Target, a polyisoprenoid-binding protein from unclassified Bermanella: MKKTATLVLALVAFTQSALADWALQEAQSNINFVSVKNHAVAEVSQFKQLEGSIDKQGKVELSIDLASVDTGIMIRDERMKKMLFDVAKFSHANLTGQVDVARASNLKVGERYNDTVKLKLSLRGVEKTVSAQVSVIKLTNEQWLVASAKPVIINASEFKLVKGVNKLRDLAGLSGISAAIPVTFNLMFKG

Starting minibinder: SELDEVDELIQKIIQTIIYIITDMVNSFIKFLKSIKKDDDDGDDDDDKKKKLKEYIELMKENLEWLDEFIKMLIKALKEKEKVEKEEEEQ

In silico complex, binder last:
């Protein structure tokens, strides 16, 4: 009876010590993308709602709420949600994978390094591996910045987005919208 | 202020309505250019009918968006009137 109770207490204590994570600080983070229309006009847009975590073993879970797209033009945001992303069916872009946290954990405040990170991106029901060249910077004892060192290029053709891009083009009377989408980001993590 | 927030929404809705009208004009001009090019040979009535059908669907969709934002504007203007009345009574 008493030995069984001791075992239960040990299990609870063990699970509590395994909960320490890096957590994404949404208010201090951004993800931007560039859309080029009519071959020459570039516009920068963003997603306003992000969630993410990295555990001590380097398991990454990042989520972008696609309904939070912000192009600065309300009708374009509504068209993108309905006709490009189909957010009623595919509400989020999700990034999952494994990163090496030992190097980031060993940084001194003010130190930085560059790295290439490979993650699985799930977007509109399609999963693809994405490589991102990042800078990792320890800003304070508790805060790390992960910034794109180079843009990540997403192609609409890889994620079943071409039909939606063409619909947006046609509704706006444009001659073209580029299928190649540069993405940049600044992600603040608290650990 | 609450009144400042309603005024910002109204300005965004007005800008959006202008944007939709601009899209409708540009879509019409693009359609006209596509028909004028094809008319040079005069051979493909089925191609012209297809382009017209596609254009009509685009215009229908843009008119539906325009109607939606006009309704949003009317609603926002009524909310502004309500907020102005409440602030006068205080």
């Amino acid at each position: 009876m008493k030995k069984t109770a001791t075992l239960v207490l040990a299990l609870v204590a063990f699970t509590q010590s395994a909960l320490a994570d890096w957590a994404l600080q949404e208010a201090q983070s951004n993800i931007n993308f560039v859309s080029v229309k009519n071959h020459a006009v570039a516009e920068v847009s963003q997603f306003k709602q992000l969630e993410g975590s990295i555990d001590k073993q380097g398991k990454v879970e990042l989520s972008i709420d696609l309904a939070s797209v912000d192009t600065g033009i309300m009708i374009r945001d509504e068209r993108m949600k309905k006709m490009l992303f189909d957010v009623a069916k595919f509400s989020h872009a999700n990034l999952t994978g494994q990163v090496d946290v030992a190097r980031a954990s060993n940084l001194k405040v003010g130190e930085r390094y560059n790295d290439t990170v490979k993650l699985k991106l799930s977007l509109r029901g399609v999963e693809k591996t994405v490589s991102a060249q990042v800078s990792v910077i320890k800003l304070t004892n508790e805060q790390w910045l992960v910034a794109s060192a180079k843009p990540v290029i997403i192609n609409a053709s890889e994620f079943k987005l071409v039909k939606g891009v063409n619909k947006l083009r046609d509704l706006a009377g444009l001659s073209g919208i580029s299928a190649a989408i540069p993405v940049t980001f600044n992600l603040m993590f608290k650990g | 202020s609450e009144l400042d927030e309603v005024d910002e929404l109204i300005q965004k809705i007005i800008q959006t309505i202008i944007y939709i009208i601009t899209d409708m004009v540009n879509s019409f001009i693009k359609f006209l250019k596509s028909i004028k090019k094809d008319d040079d040979d005069g051979d493909d009535d089925d191609d012209k009918k297809k382009k017209l059908k596609e254009y009509i669907e685009l215009m229908k969709e843009n008119l539906e968006w325009l109607d939606e934002f006009i309704k949003m504007l009317i609603k926002a203007l009524k909310e502004k009137e309500k907020v102005e009345k409440e602030e006068e009574e205080q």

All structures and outcomes here are computed predictions of interface quality, with no experiment behind them.

## Design 1: D23->L + K30->L

Swapping the binder's D23 and K30, both on helix 1, for leucine ranks far worse than the starting baseline. D23 normally forms a salt bridge with target R79, while K30 pairs with target D170 and hydrogen-bonds to the L174 backbone. Leucine can do none of this, which may explain why the variant cannot be placed reliably.

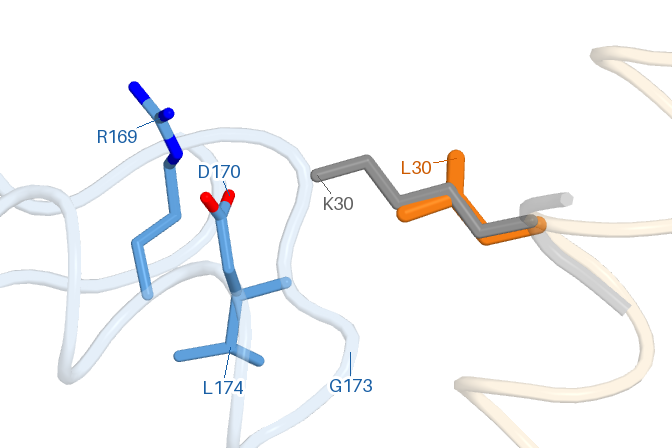
K30->L beside target R169, D170, G173 and L174, with the old side chain gray, the new one orange and target residues blue. Here and below, any dashes link polar atoms that lie close in one sampled model; some don't hold up in repeat predictions, and the text doesn't count them.

## Design 2: E61->Q

On helix 2, E61->Q is predicted to be tolerated, with no gain, so the baseline stays. The salt bridge to target K167 becomes a hydrogen bond, and contact with target L171 lapses. A negative charge seems dispensable here.

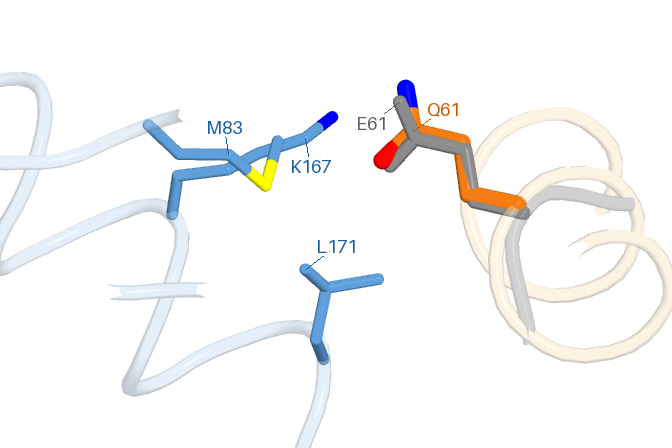
E61->Q with target M83, K167 and L171.

## Design 3: K12->R + W65->F

This pair ranks better and becomes the baseline. On helix 1, R12 rests against target M74, which lysine only grazed. On helix 2, the smaller F65 ring keeps target I75, R79 and M83 but releases E78 and K82, and binder F69 loses target I75. Either swap could account for the gain.

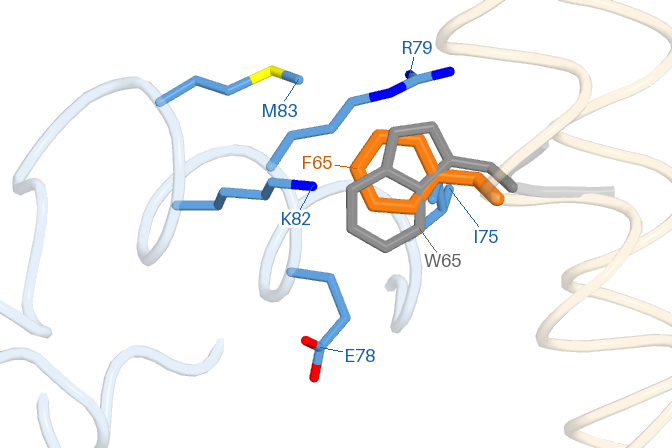
W65->F among target I75, E78, R79, K82 and M83.

## Design 4: T16->S

T16->S, on helix 1, is superior by the score and is carried forward. Threonine lies against target M74 and I75; serine hydrogen-bonds to the backbone of both and still touches I75. Binder L9 and I13 now reach target M74, and binder E68 pairs with target K82. Removing a methyl group plausibly lets the helix settle closer.

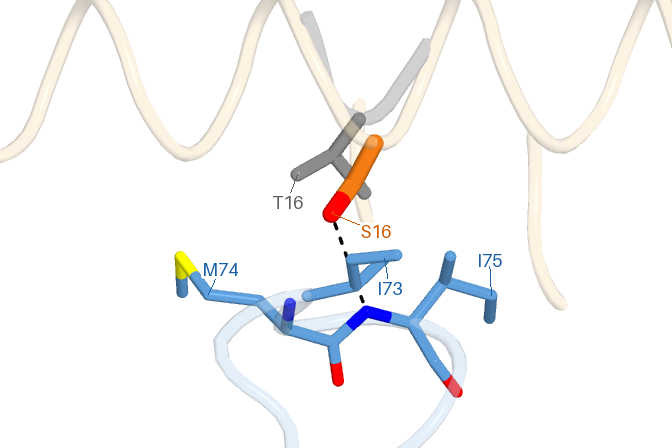
T16->S next to target I73, M74 and I75.

## Design 5: R12->Y + N62->M

Together these swaps are predicted to be severely damaging. Y12 hardly reaches target M74, and binder L9 loses it too. On helix 2, N62 hydrogen-bonds to target R79 and the L171 backbone, whereas methionine merely leans on L171. The missing bonds are a likely cost, though the weakened contact with M74 may contribute.

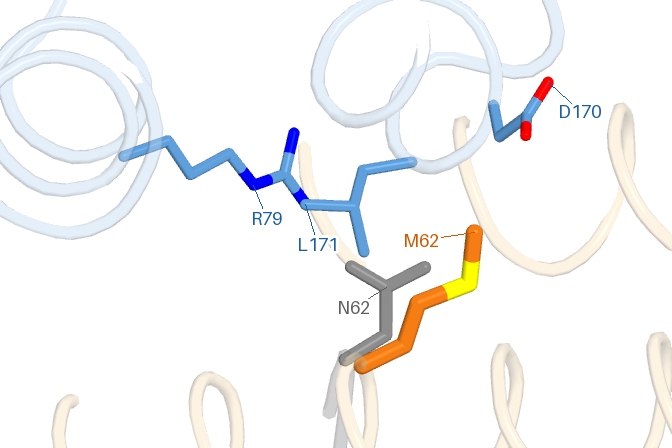
N62->M near target R79, D170 and L171.

## Design 6: F69->L

F69->L, on helix 2, ranks worse. The baseline's ring spans target M74 and I75, but leucine reaches only I75. Binder L9 and R12 also let go of M74, as does the S16 hydrogen bond. New contacts from binder Y19 and M72 apparently do not compensate, suggesting that the ring helps hold target M74 in place.

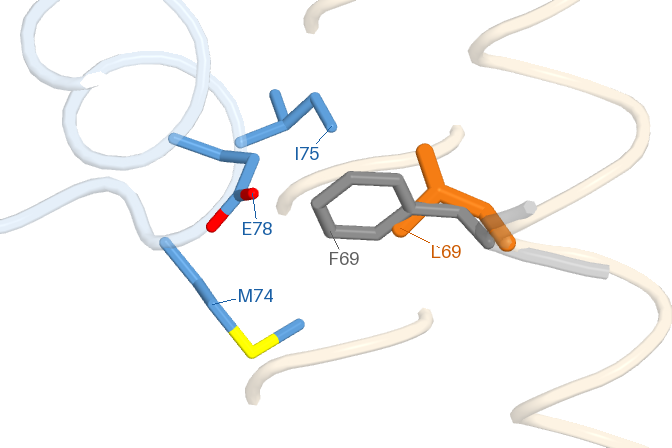
F69->L with target M74, I75 and E78.

## Design 7: K30->Q + F65->M

This combination is inferior by the score. Q30 still touches target G173 and avoids the like charge of R169, but forfeits the D170 salt bridge and L174 backbone bond. In the baseline, F65 covers target I75, R79, K82 and M83; methionine retains only I75. Both losses could matter.

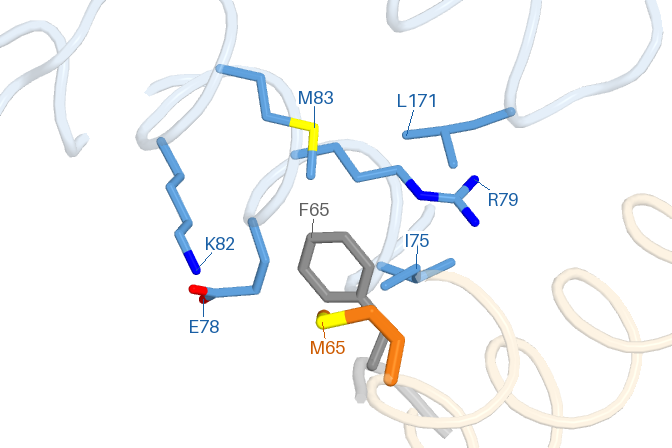
F65->M amid target I75, E78, R79, K82, M83 and L171.

## Design 8: F65->L

Made alone, F65->L is predicted to be damaging. Leucine keeps target I75 and R79 but misses K82 and M83. Hydrophobicity alone seems insufficient, and a flat ring probably covers this patch more fully.

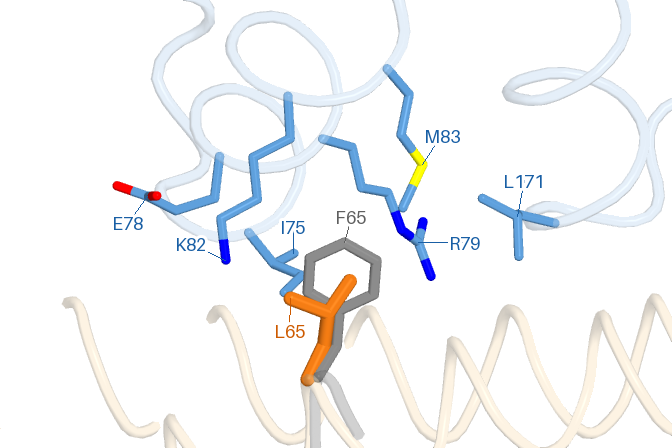
F65->L facing target I75, E78, R79, K82, M83 and L171.

## Design 9: I20->W

With I20->W on helix 1, the design ranks level with the baseline and is not adopted. Both side chains contact target I75. Binder Q15 gains target I73 and binder N62 presses against target L171, yet the extra bulk brings no evident benefit.

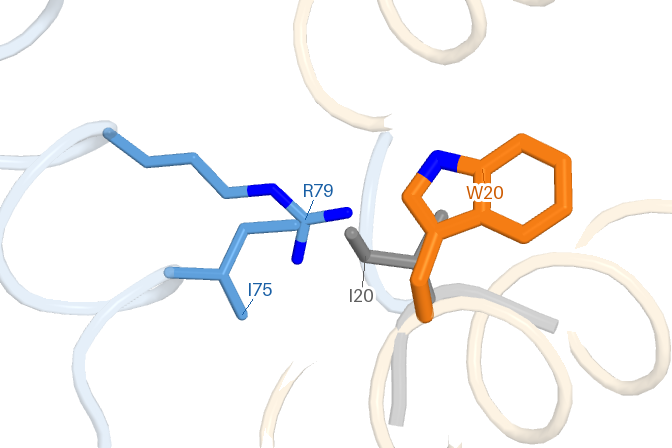
I20->W beside target I75 and R79.

## Design 10: E61->A + M72->I

These helix 2 swaps are predicted to be tolerated, leaving the baseline unchanged. Alanine gives up the salt bridge to target K167 and only brushes M83 and L171, while binder L58 picks up K167. Binder position 72 loses its marginal contact with target M74. Neither original side chain appears essential.

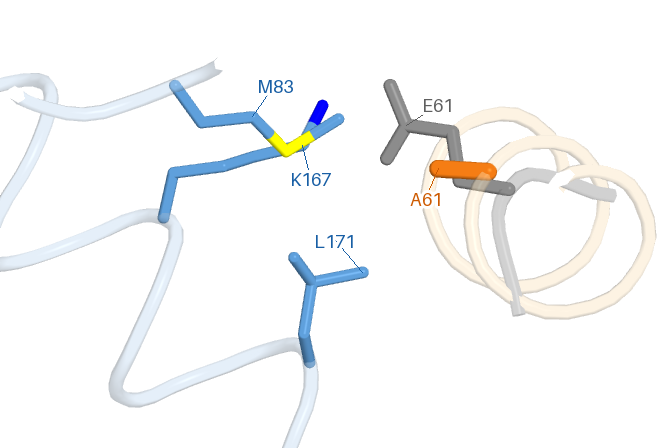
E61->A with target M83, K167 and L171.

## Design 11: L58->W + N62->L

The design with both helix 2 swaps ranks far worse. In the baseline, L58 lies against target D170 and L171, and N62 bonds to target R79 and L171. The variant has no dependable predicted placement, so crowding by tryptophan and the loss of asparagine's hydrogen bonds are only possible causes.

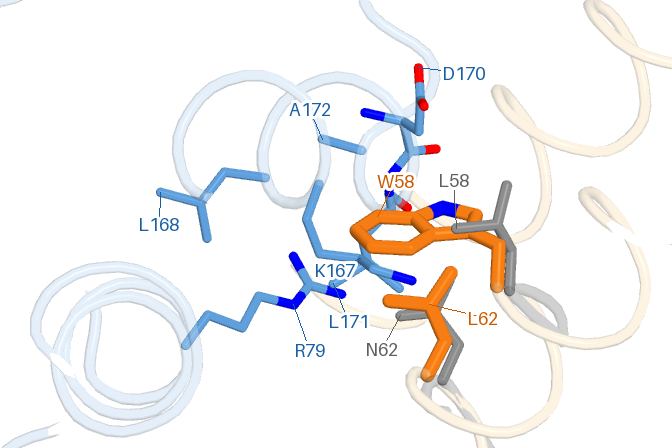
L58->W + N62->L laid onto the earlier design's pose, with target R79, K167, L168, D170, L171 and A172.

## Design 12: D23->V + L58->Y

By the score, this pair is greatly inferior. V23 keeps target A172 but cannot pair with R79. Y58 retains leucine's contacts and adds a hydrogen bond to the target's L171 backbone, but binder K30 loses target D170 and G173. The broken salt bridges probably outweigh the new bond.

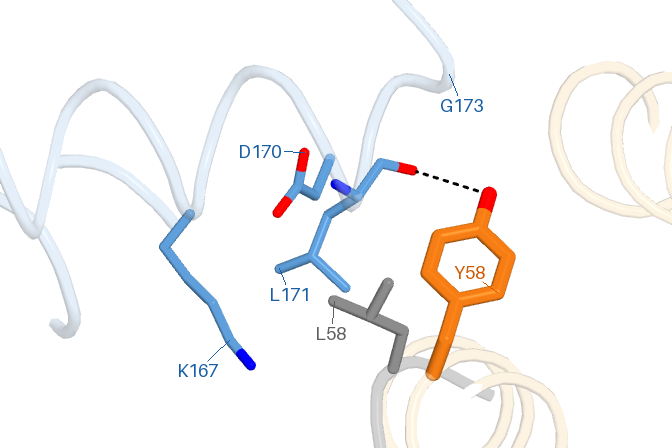
L58->Y near target K167, D170, L171 and G173.

## Design 13: S16->F + E61->I

S16->F + E61->I is predicted to be highly damaging, and no trustworthy arrangement of the complex emerges. Phenylalanine cannot reproduce serine's bonds to the target's M74 and I75 backbone and may not fit there. Isoleucine cannot pair with target K167, but earlier designs tolerate that loss, making position 16 the likelier cause.

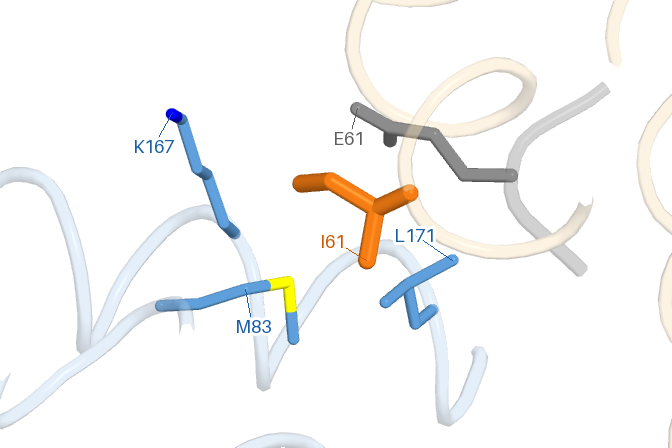
E61->I with target M83, K167 and L171.

## Design 14: I20->W + F65->Y

These two aromatic swaps rank worse. W20 still meets target I75, and Y65 keeps all of phenylalanine's partners while adding target E78. The contacts do not explain the decline. Since I20->W alone is neutral, suspicion falls on the tyrosine hydroxyl, which may be costly to bury.

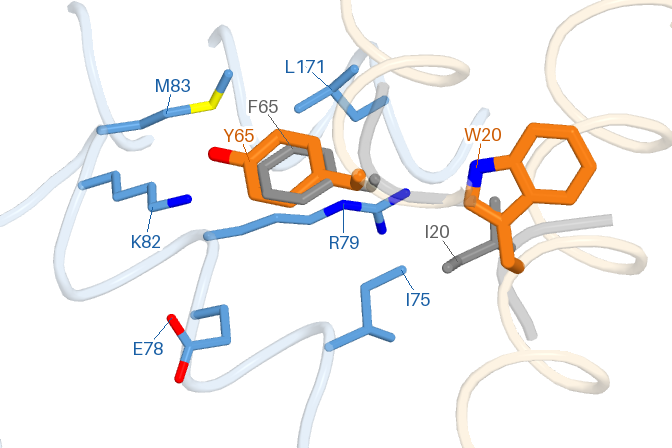
I20->W + F65->Y among target I75, E78, R79, K82, M83 and L171.

## Design 15: N26->S + L58->K

This design is far inferior by the score. On helix 1, serine loses N26's faint contact with target A172 and G173. K58 stays against target D170 and L171 and bonds to the D170 backbone, while binder K30 loses its salt bridge to D170. The added positive charge may displace K30.

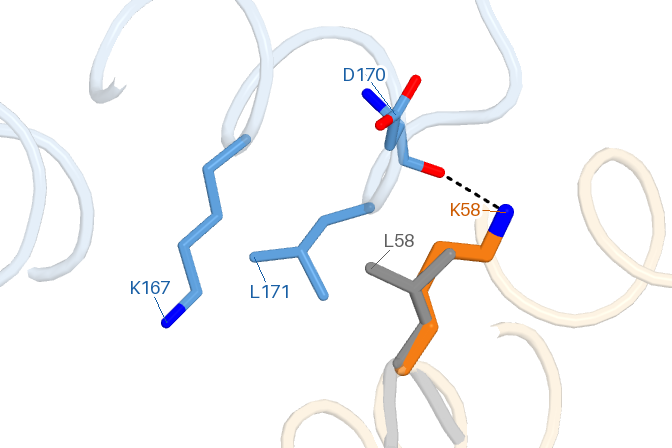
L58->K beside target K167, D170 and L171.

## Design 16: Y19->E + E61->I

The pair is predicted to be advantageous, and both swaps join the baseline. On helix 1, Y19 touches only target I73; glutamate also reaches I75 and forms a salt bridge with R76. I61 trades the pairing with target K167 for nonpolar contact with L171, keeping M83. Binder S27 gains a bond to the target's D170 backbone. Each swap looks chemically suitable, but neither is tested alone.

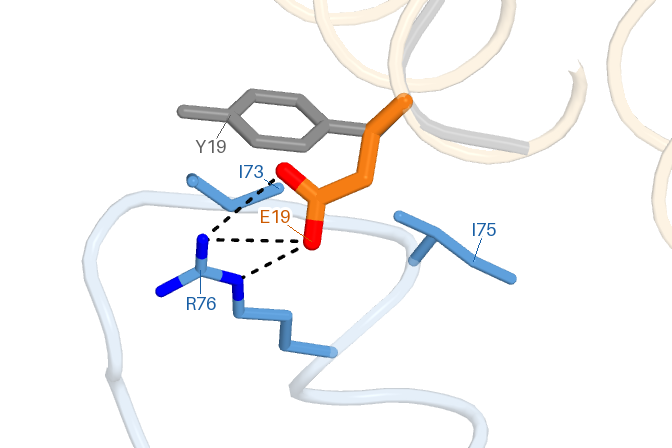
Y19->E with target I73, I75 and R76.

## Design 17: S16->T + F65->W

Restoring these two starting residues ranks worse. Threonine lacks serine's backbone bonds to target M74 and I75, and binder L9, R12 and I13 all lose M74. W65 gains target E78 but drops K82. This fits a need for a very small residue at 16, though tryptophan may share the blame.

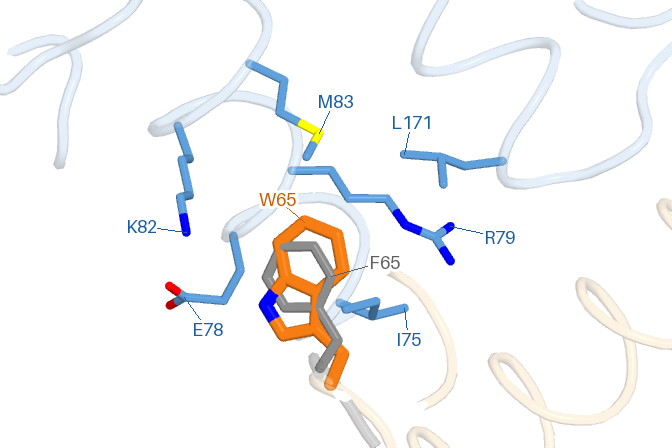
F65->W amid target I75, E78, R79, K82, M83 and L171.

## The resulting design

The best design carries K12->R + T16->S + Y19->E + E61->I + W65->F and ranks far better than the start.

Its sequence: SELDEVDELIQRIIQSIIEIITDMVNSFIKFLKSIKKDDDDGDDDDDKKKKLKEYIELMKINLEFLDEFIKMLIKALKEKEKVEKEEEEQ

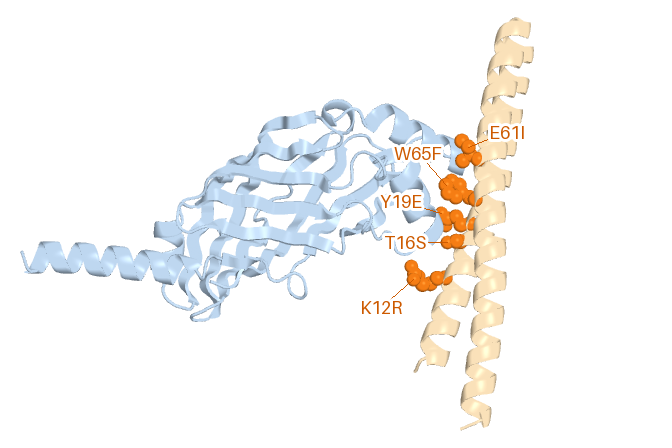
The whole final complex, with the target pale blue, the binder pale orange and side chains that differ from the start as orange spheres.

## What this target wants

The predictions favor a binder that closely surrounds target M74 and I75. Binder S16 bonds to their backbone, while L9, R12, I13, I20 and F69 supply the packing. At binder position 65, phenylalanine is favored against target I75, R79, K82 and M83.

They also favor specific polar partners: binder D23 for target R79, binder K30 for target D170 and the L174 backbone, and binder N62 for target R79 and the L171 backbone. An acid at 19 facing target R76 helps in combination with isoleucine at 61, a position that otherwise accepts varied side chains.

The predictions argue against leucine at binder positions 65 or 69, and against anything larger than serine at 16. Designs that put nonpolar residues at 23, 30 or 62, or replace L58 with an aromatic or lysine, rank far worse, although that evidence comes entirely from paired swaps.